# Changes to a minibinder for a VapC family toxin

The target is a type II toxin-antitoxin system VapC family toxin from Promicromonosporaceae.

Target sequence: MRAVYLDTSAALKQVRREEFTDELVSYLVGCAGEEIAITSSTLLDVELARFAVREGLDHEGRIAPVLAPVARRQLSRRVVKDASEIAVHIRSLDAIHIATAAALGDDLVAVVTYDKQMVRAAEHLGVPVVSPGEPQ

Starting binder sequence: SKAELQFEYYKKLDELYKKVKDKDWVLKAVYRPVNGSSDSSYFNFDNVDDGRITLIAADEDGNELAREEVEIRRR

This is the structural model for those sequences.
């Protein structure tokens, strides 16, 4: 089953209206309509919960609508190992996201992100990446 | 199926956002299972019972700007 992988930056654009939120949701509708799964990692659950704490938001009322439709993959020993072996310098959480996405192999359509460090790391590693709405 | 539910959910989300185009909104949701008497803000498509999810776009003051509903029917 083909899939896109959402990182935390893409997920956060759905909590409230931001630049490119409309383009992101249109992209995700298109993916789901073509039976391309919308996925992430259980790391996303943690990151959005920490965001809610930082911003003083009601987690269940504000975060759950963004998490609920996303299929989250468990943080496996293999993913941890692969993330630790990435040869380019990236933040630890980004390494986990990239390794989780890469574990999809040929089924990975793209990592969906708006984080510039994630984009640069994905491009360097040959991992497909999109930021719906951003100029190329 | 989960794929059909994912598509319906994102489709309703897109419809919601079109209703509030050009406004500063926040997203909220309320889940009400058919057999439950309590609303819930927590739901997961892996374990969701038949019921309804109400997607709400609100302004920063909490006033509802628009809503959409996603029906969950597994039978």
């Amino acid at each position: 089953m083909r899939a896109v992988y959402l990182d935390t930056s893409a997920a956060l654009k759905q909590v409230r209206r931001e630049e490119f939120t409309d383009e992101l949701v249109s992209y995700l509708v298109g993916c789901a309509g073509e039976e391309i799964a919308i996925t992430s990692s259980t790391l996303l659950d943690v990151e959005l919960a920490r965001f809610a704490v930082r911003e003083g938001l009601d987690h269940e009322g504000r975060i759950a609508p963004v998490l609920a439709p996303v299929a989250r993959r468990q943080l496996s020993r293999r993913v941890v190992k692969d993330a630790s072996e990435i040869a380019v310098h990236i933040r630890s959480l980004d390494a986990i996201h990239i390794a989780t996405a890469a574990a999809l192999g040929d089924d990975l359509v793209a990592v969906v992100t708006y984080d510039k460090q994630m984009v640069r790391a994905a491009e360097h590693l040959g991992v497909p990446v999109v930021s719906p709405g951003e100029p190329q | 199926s989960k794929a059909e539910l994912q598509f319906e959910y994102y489709k309703k989300l897109d419809e919601l956002y079109k209703k509030v185009k050009d406004k500063d909104w926040v997203l909220k949701a309320v889940y009400r299972p058919v057999n439950g008497s309590s609303d819930s803000s927590y739901f997961n498509f892996d374990n969701v019972d038949d019921g309804r999810i109400t997607l709400i776009a609100a302004d920063e003051d909490g006033n509802e700007l628009a809503r959409e509903e996603v029906e969950i029917r597994r039978r």

All structures and outcomes here come from computed predictions rather than measurements.

## D14F/W25E/L27G/L55I

Carrying D14F/W25E/L27G/L55I, the modelled complex appears far less stable than that of the starting design, which remains the incumbent. No reliable pose emerges. Originally, binder D14 rests against target V25 and V29, W25 against target R16, R17 and T21, and L27 against target P65, while L55 makes no lasting contact. Removing large hydrophobic side chains plausibly hurts, but no change is isolated.

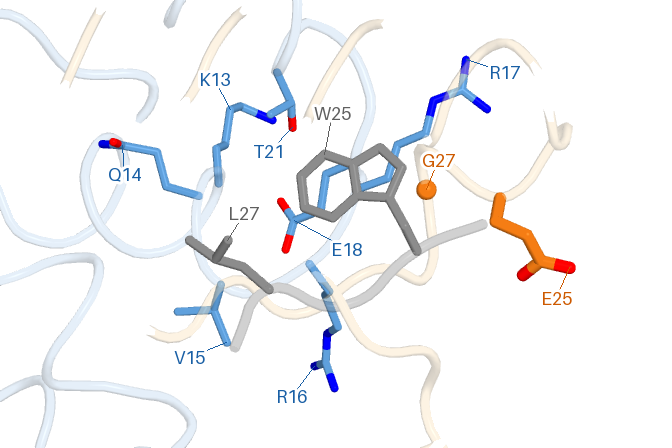
L27G and W25E laid onto the earlier pose near target V15, R16 and R17, with old side chains gray, new ones orange and target residues blue. Here and below, any dashes link polar atoms that lie close in one sampled model; only those that persist from model to model count as bonds in the text.

## F7L/D14E

For binding to the target, F7L/D14E is predicted to be beneficial, and this mutant becomes the incumbent. Both changes lie in the binder's first helix and keep their partners: L7 meets target A32 and G33, and E14 meets target V25 and V29. Binder K11 now reaches target V29, and binder A29 gains a backbone hydrogen bond with target G61, although bonds to target I38 and R62 disappear. The helix may sit better, with neither change separately credited.

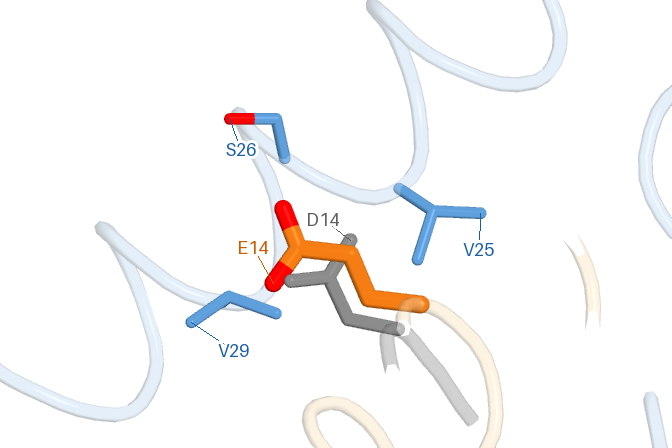
D14E beside target V25, S26 and V29.

## K11P

The prediction for K11P is that the binder holds the target no differently, so the incumbent stays. Binder K11 leans on target V29, which proline only grazes. Proline usually strains a helix, but new contacts from binder K2 to target A68 and A71 may offset any cost.

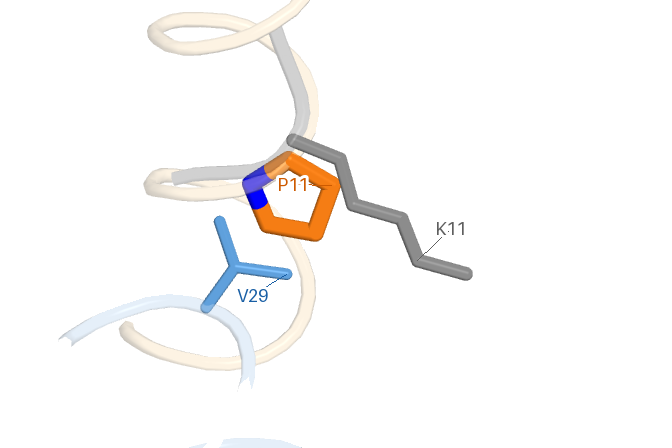
K11P beside target V29.

## Q6K/W25F

In silico, Q6K/W25F should lower affinity for the target, and it is set aside. In the binder's helix, K6 keeps glutamine's hydrogen bond to the backbone of target P69 but leaves target I38. In the binder's loop, F25 holds target R17 but gives up tryptophan's contacts with target Q14, R16 and T21. Either change could be responsible.

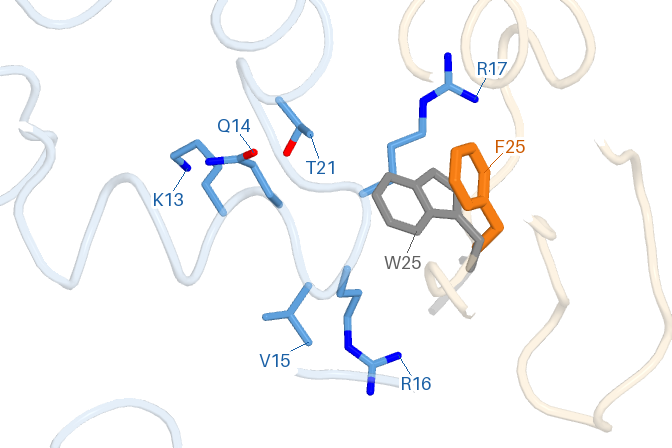
W25F near target Q14, R16, R17 and T21.

## A29G

Per the model, A29G probably boosts affinity, and it joins the incumbent. This position in the binder's first strand loses its contact with target P65 but keeps its backbone bond with target G61. Binder L27 and Q6 regain hydrogen bonds to target R62 and I38, and binder K28 settles against target R62. Removing the methyl group may let the strand fit more closely.

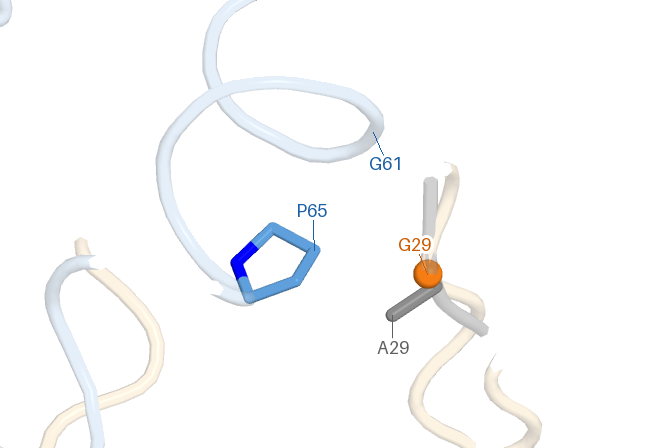
A29G beside target G61 and P65.

## Y17F/D24E/S41P/V48I

The Y17F/D24E/S41P/V48I mutant is a stronger predicted binder than the incumbent and replaces it. Binder F17 stays against target T21 and V25, though without a hydroxyl it cannot bond to the backbone of target Q14. In the binder's loops, E24 brushes target R17 as aspartate did, and position 48 stays clear of the target. P41 now skims target H59, E60, G61 and A64, while neighboring Y42 gains a hydrogen bond to target H59. Proline may steady this loop, but the credit cannot be divided.

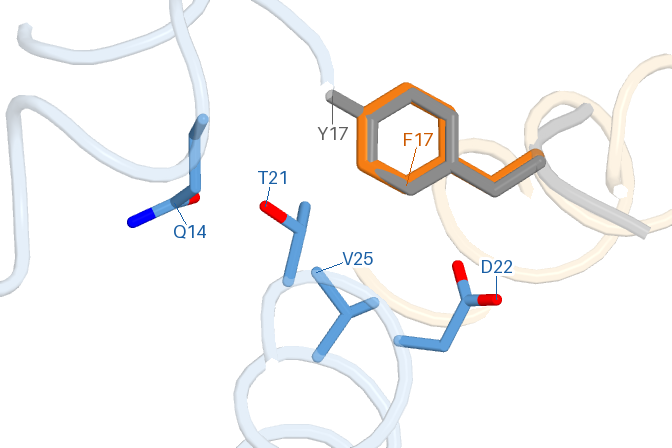
Y17F near target Q14, T21, D22 and V25.

## A3V/Y10K/L27R/F45D

With A3V/Y10K/L27R/F45D, the modelled complex appears far less stable than the incumbent's, and the mutant is dropped. It has no dependable pose. Binder A3 has no steady partner, but Y10 covers target L28, V29, I38 and P69, L27 meets target P65, and F45 lies over target A68 and P69. Burying charges against these nonpolar surfaces is probably costly.

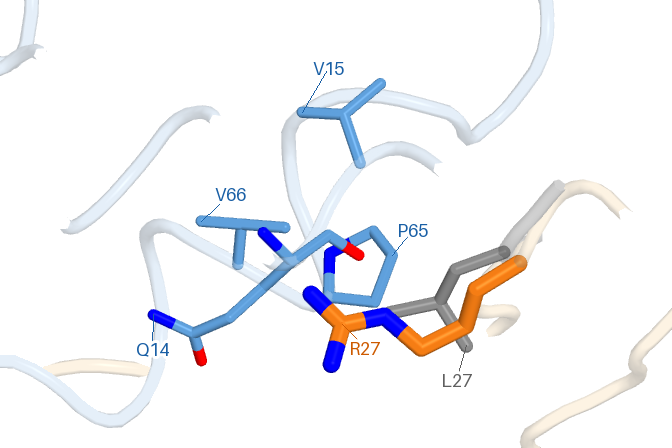
L27R laid onto the earlier pose near target Q14, V15, P65 and V66.

## A3M/E24D/L27A/K28M

A3M/E24D/L27A/K28M is predicted to be detrimental to binding and is not kept. Binder M3 newly reaches target E35, D24 forms a salt bridge with target R17, and M28 trades target R62 for H59. Binder A27 keeps its backbone bond with target V15 but loses target P65 and R62. The lost leucine may outweigh the new contacts.

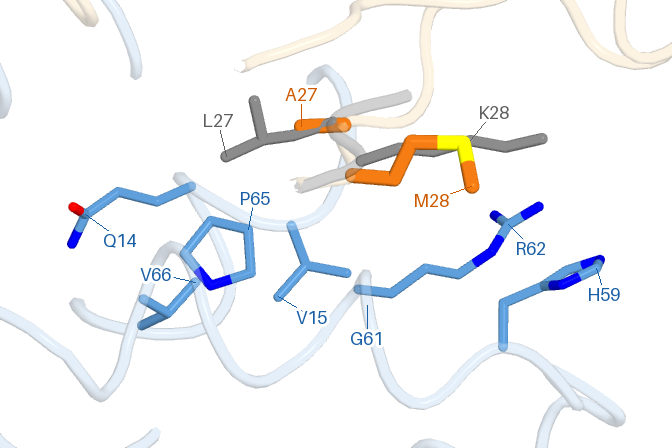
L27A and K28M near target V15, H59, R62 and P65.

## L27E

L27E is expected to make the design bind far worse, so leucine stays. The binder's strand still pairs with target V15, but position 27 loses its contact with target P65 and its bond to target R62. This lone change suggests that a carboxylate is a poor substitute for a hydrophobic side chain here.

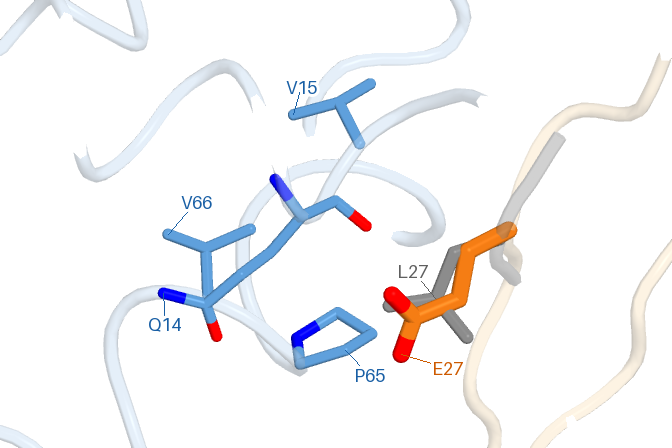
L27E near target Q14, V15, P65 and V66.

## W25Q

In silico, W25Q should lower affinity, and the incumbent stands. Binder Q25 retains the backbone bond and contact with target R17 but not tryptophan's reach to target R16 and T21. Binder L27 also slips off target P65. A flexible polar side chain may support this region less well than an aromatic ring.

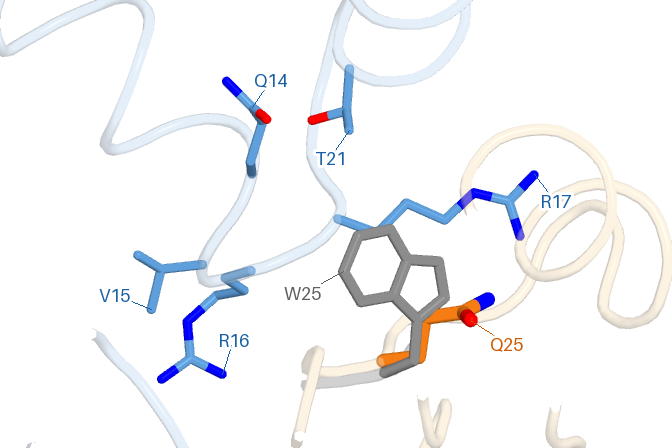
W25Q near target R16, R17 and T21.

## L27Y/N44Q

Per the model, L27Y/N44Q probably lowers affinity, so neither change is retained. Binder Y27 keeps leucine's interactions and adds target Q14 and V66, while Q44 loses asparagine's hydrogen bond to target R72. Elsewhere, bonds to target I38 and H59 vanish. The larger ring may shift the binder, though the loop change could also contribute.

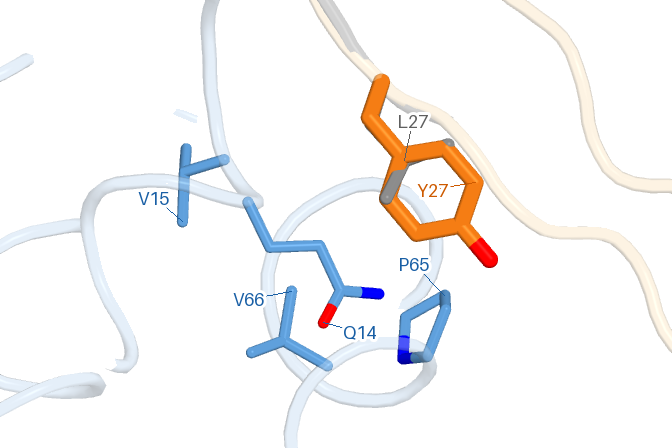
L27Y near target Q14, V15, P65 and V66.

## V26Q

Set against the incumbent, V26Q is predicted to be an equivalent binder and is not adopted. Like valine, binder Q26 lies against target R62, and it adds a hydrogen bond there. That bond may merely replace one to water.

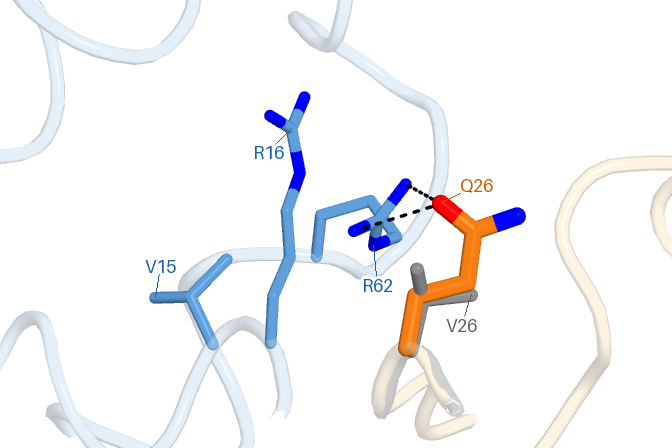
V26Q near target V15, R16 and R62.

## L13W/N44V

Carrying L13W/N44V, the modelled complex appears far less stable than the incumbent's, and the pair is discarded. Binder L13 touches target V25, and tryptophan extends to target Q14 and V66 as well. Binder V44 loses the bond to target R72, and binder E14 leaves target V25. Crowding beneath the helix is a plausible, unproven cause.

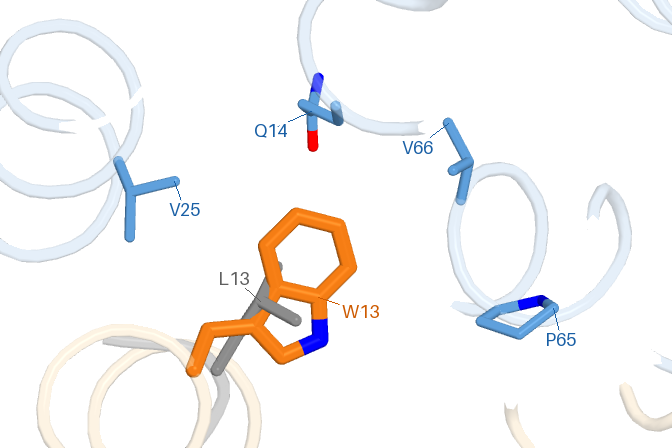
L13W near target Q14, V25, P65 and V66.

## L7I/Y9R/W25V/N44D

For binding, L7I/Y9R/W25V/N44D is computed to be detrimental, leaving the incumbent in place. Binder I7 loses target G33, and R9 keeps its bond to the backbone of target P65 but no longer nestles against that residue. Binder V25 loses target R16 and T21, and D44 forfeits the bond to target R72 despite its complementary charge. These losses may add up.

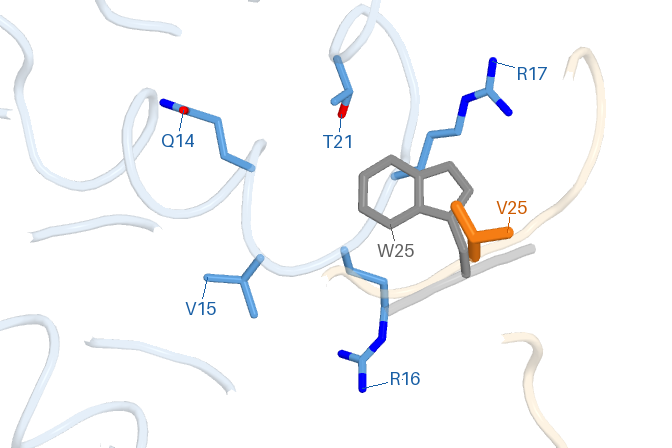
W25V near target R16, R17 and T21.

## E14D/W25F

E14D/W25F is expected to leave binding much the same, and the incumbent is kept. Binder D14 still meets target V25 and V29. Binder F25 loses target R16 and T21 but holds R17, which binder F17 and V20 now also engage. Phenylalanine thus seems tolerable, which casts suspicion on Q6K in the earlier pair, although the backgrounds differ. Binder N44 also loses its bond to target R72, so that bond looks dispensable.

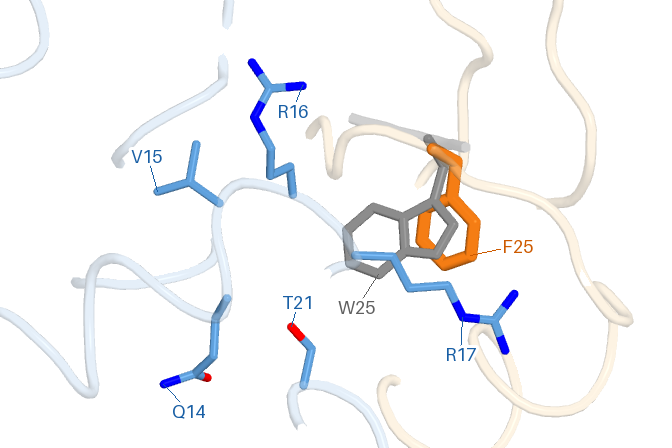
W25F near target R16, R17 and T21.

## E14H/D22E

In silico, E14H/D22E should weaken binding, and it goes no further. Binder H14 keeps target V25 but exchanges V29 for S26, while loop position 22 only grazes target R17 either way. Binder Y42 moves from target H59 to E60. The ring may fit the helix contact poorly, though its effect is not isolated.

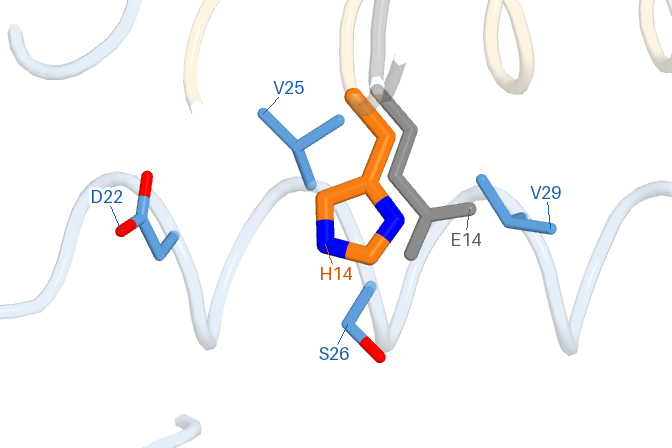
E14H near target D22, V25, S26 and V29.

## L7F/Y10R/F17Y/Y42R

Per the model, L7F/Y10R/F17Y/Y42R probably lowers affinity, and the incumbent remains. Binder F7 keeps target A32 and G33. Binder R10 preserves tyrosine's partners and bonds to target Q14, but brings charge into a nonpolar patch. Binder Y17 leaves target T21 and V25, and R42 abandons target H59. Any of these could contribute.

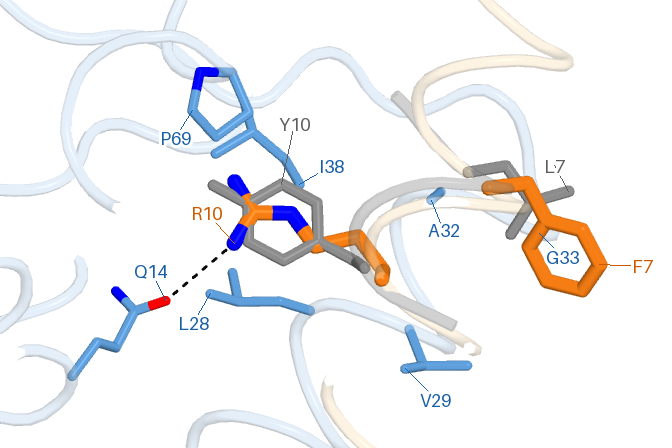
Y10R and L7F near target L28, V29, A32, G33, I38 and P69.

## F17Y/P41L

The F17Y/P41L mutant is a weaker predicted binder than the incumbent and is not retained. Binder Y17 keeps target T21 and V25 and restores the bond to target Q14, while L41 presses against target E60 and G61. Yet hydrogen bonds to target I38, R62 and H59 are lost. This is consistent with F17, P41 or both aiding the overall fit.

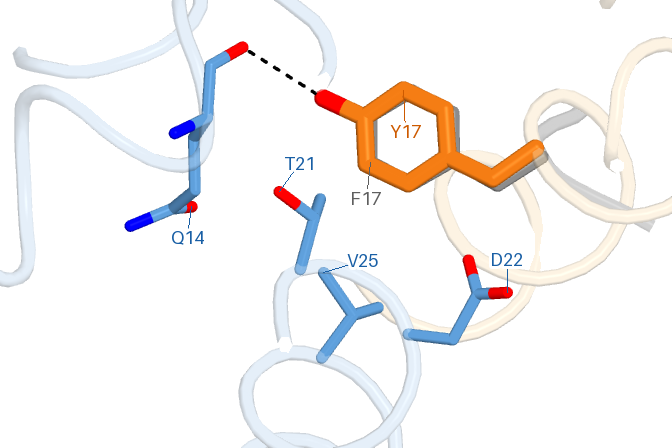
F17Y near target Q14, T21, D22 and V25.

## Q6N/F45K

With Q6N/F45K, the modelled complex appears less stable than the incumbent's, which therefore stands. The shorter binder N6 still bonds to target P69 but no longer reaches target I38. Binder K45 loses phenylalanine's hold on target A68 and P69, including the backbone bond with A68. Both shorter reach and lost nonpolar cover are plausible costs.

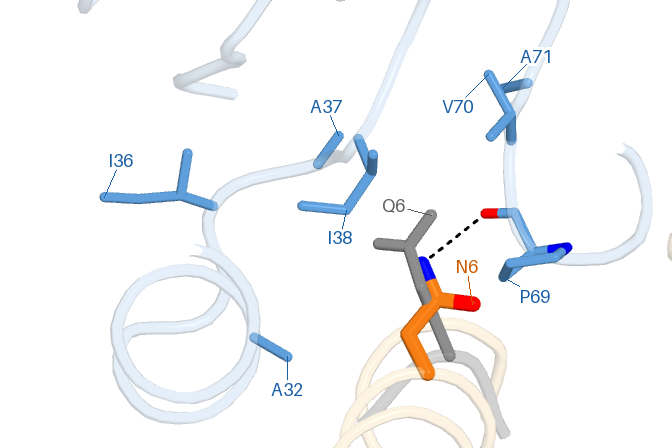
Q6N near target I38 and P69.

## The resulting design

The best design carries F7L/D14E/Y17F/D24E/A29G/S41P/V48I. It has a confidently modelled interface and is predicted to bind far better than the start.

Final binder sequence: SKAELQLEYYKKLEELFKKVKDKEWVLKGVYRPVNGSSDSPYFNFDNIDDGRITLIAADEDGNELAREEVEIRRR

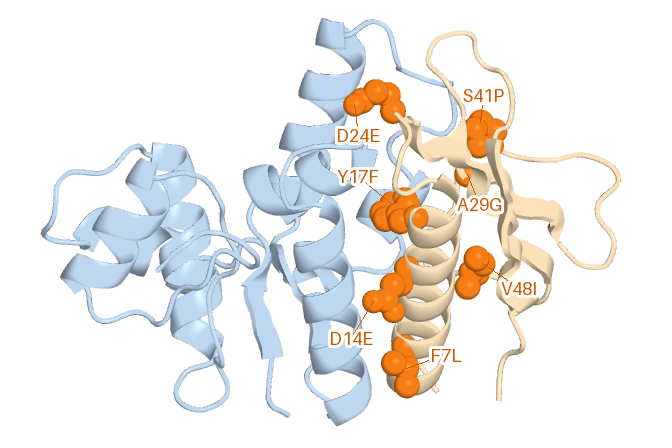
The whole final complex, with the target pale blue, the binder pale orange and side chains that differ from the start as orange spheres.

## What this target wants from a binder

The predictions favor a binder helix that covers the target's nonpolar surface around V25, L28, V29, I38 and P69. Binder Y10, L13 and F17 supply hydrophobic bulk, flanked by L7, Y9 and an acidic residue at 14. Binder Q6 offers an amide long enough to reach the backbone of both target I38 and P69.

Beside the helix, they favor a strand paired with target V15 and G61, with an aromatic residue just before it at binder position 25, leucine at 27 and glycine at 29. These have the most direct support, since each position is tested alone. In the later binder loop, P41, Y42, F43 and F45 line the target from H59 to P69, though their individual worth is less certain. Binder positions 11 and 26 seem more tolerant.

The predictions disfavor charge at binder position 27 and, on evidence from combined changes, charge at 10 or 45 and larger rings at 13 or 27. An added contact or hydrogen bond does not by itself raise predicted affinity.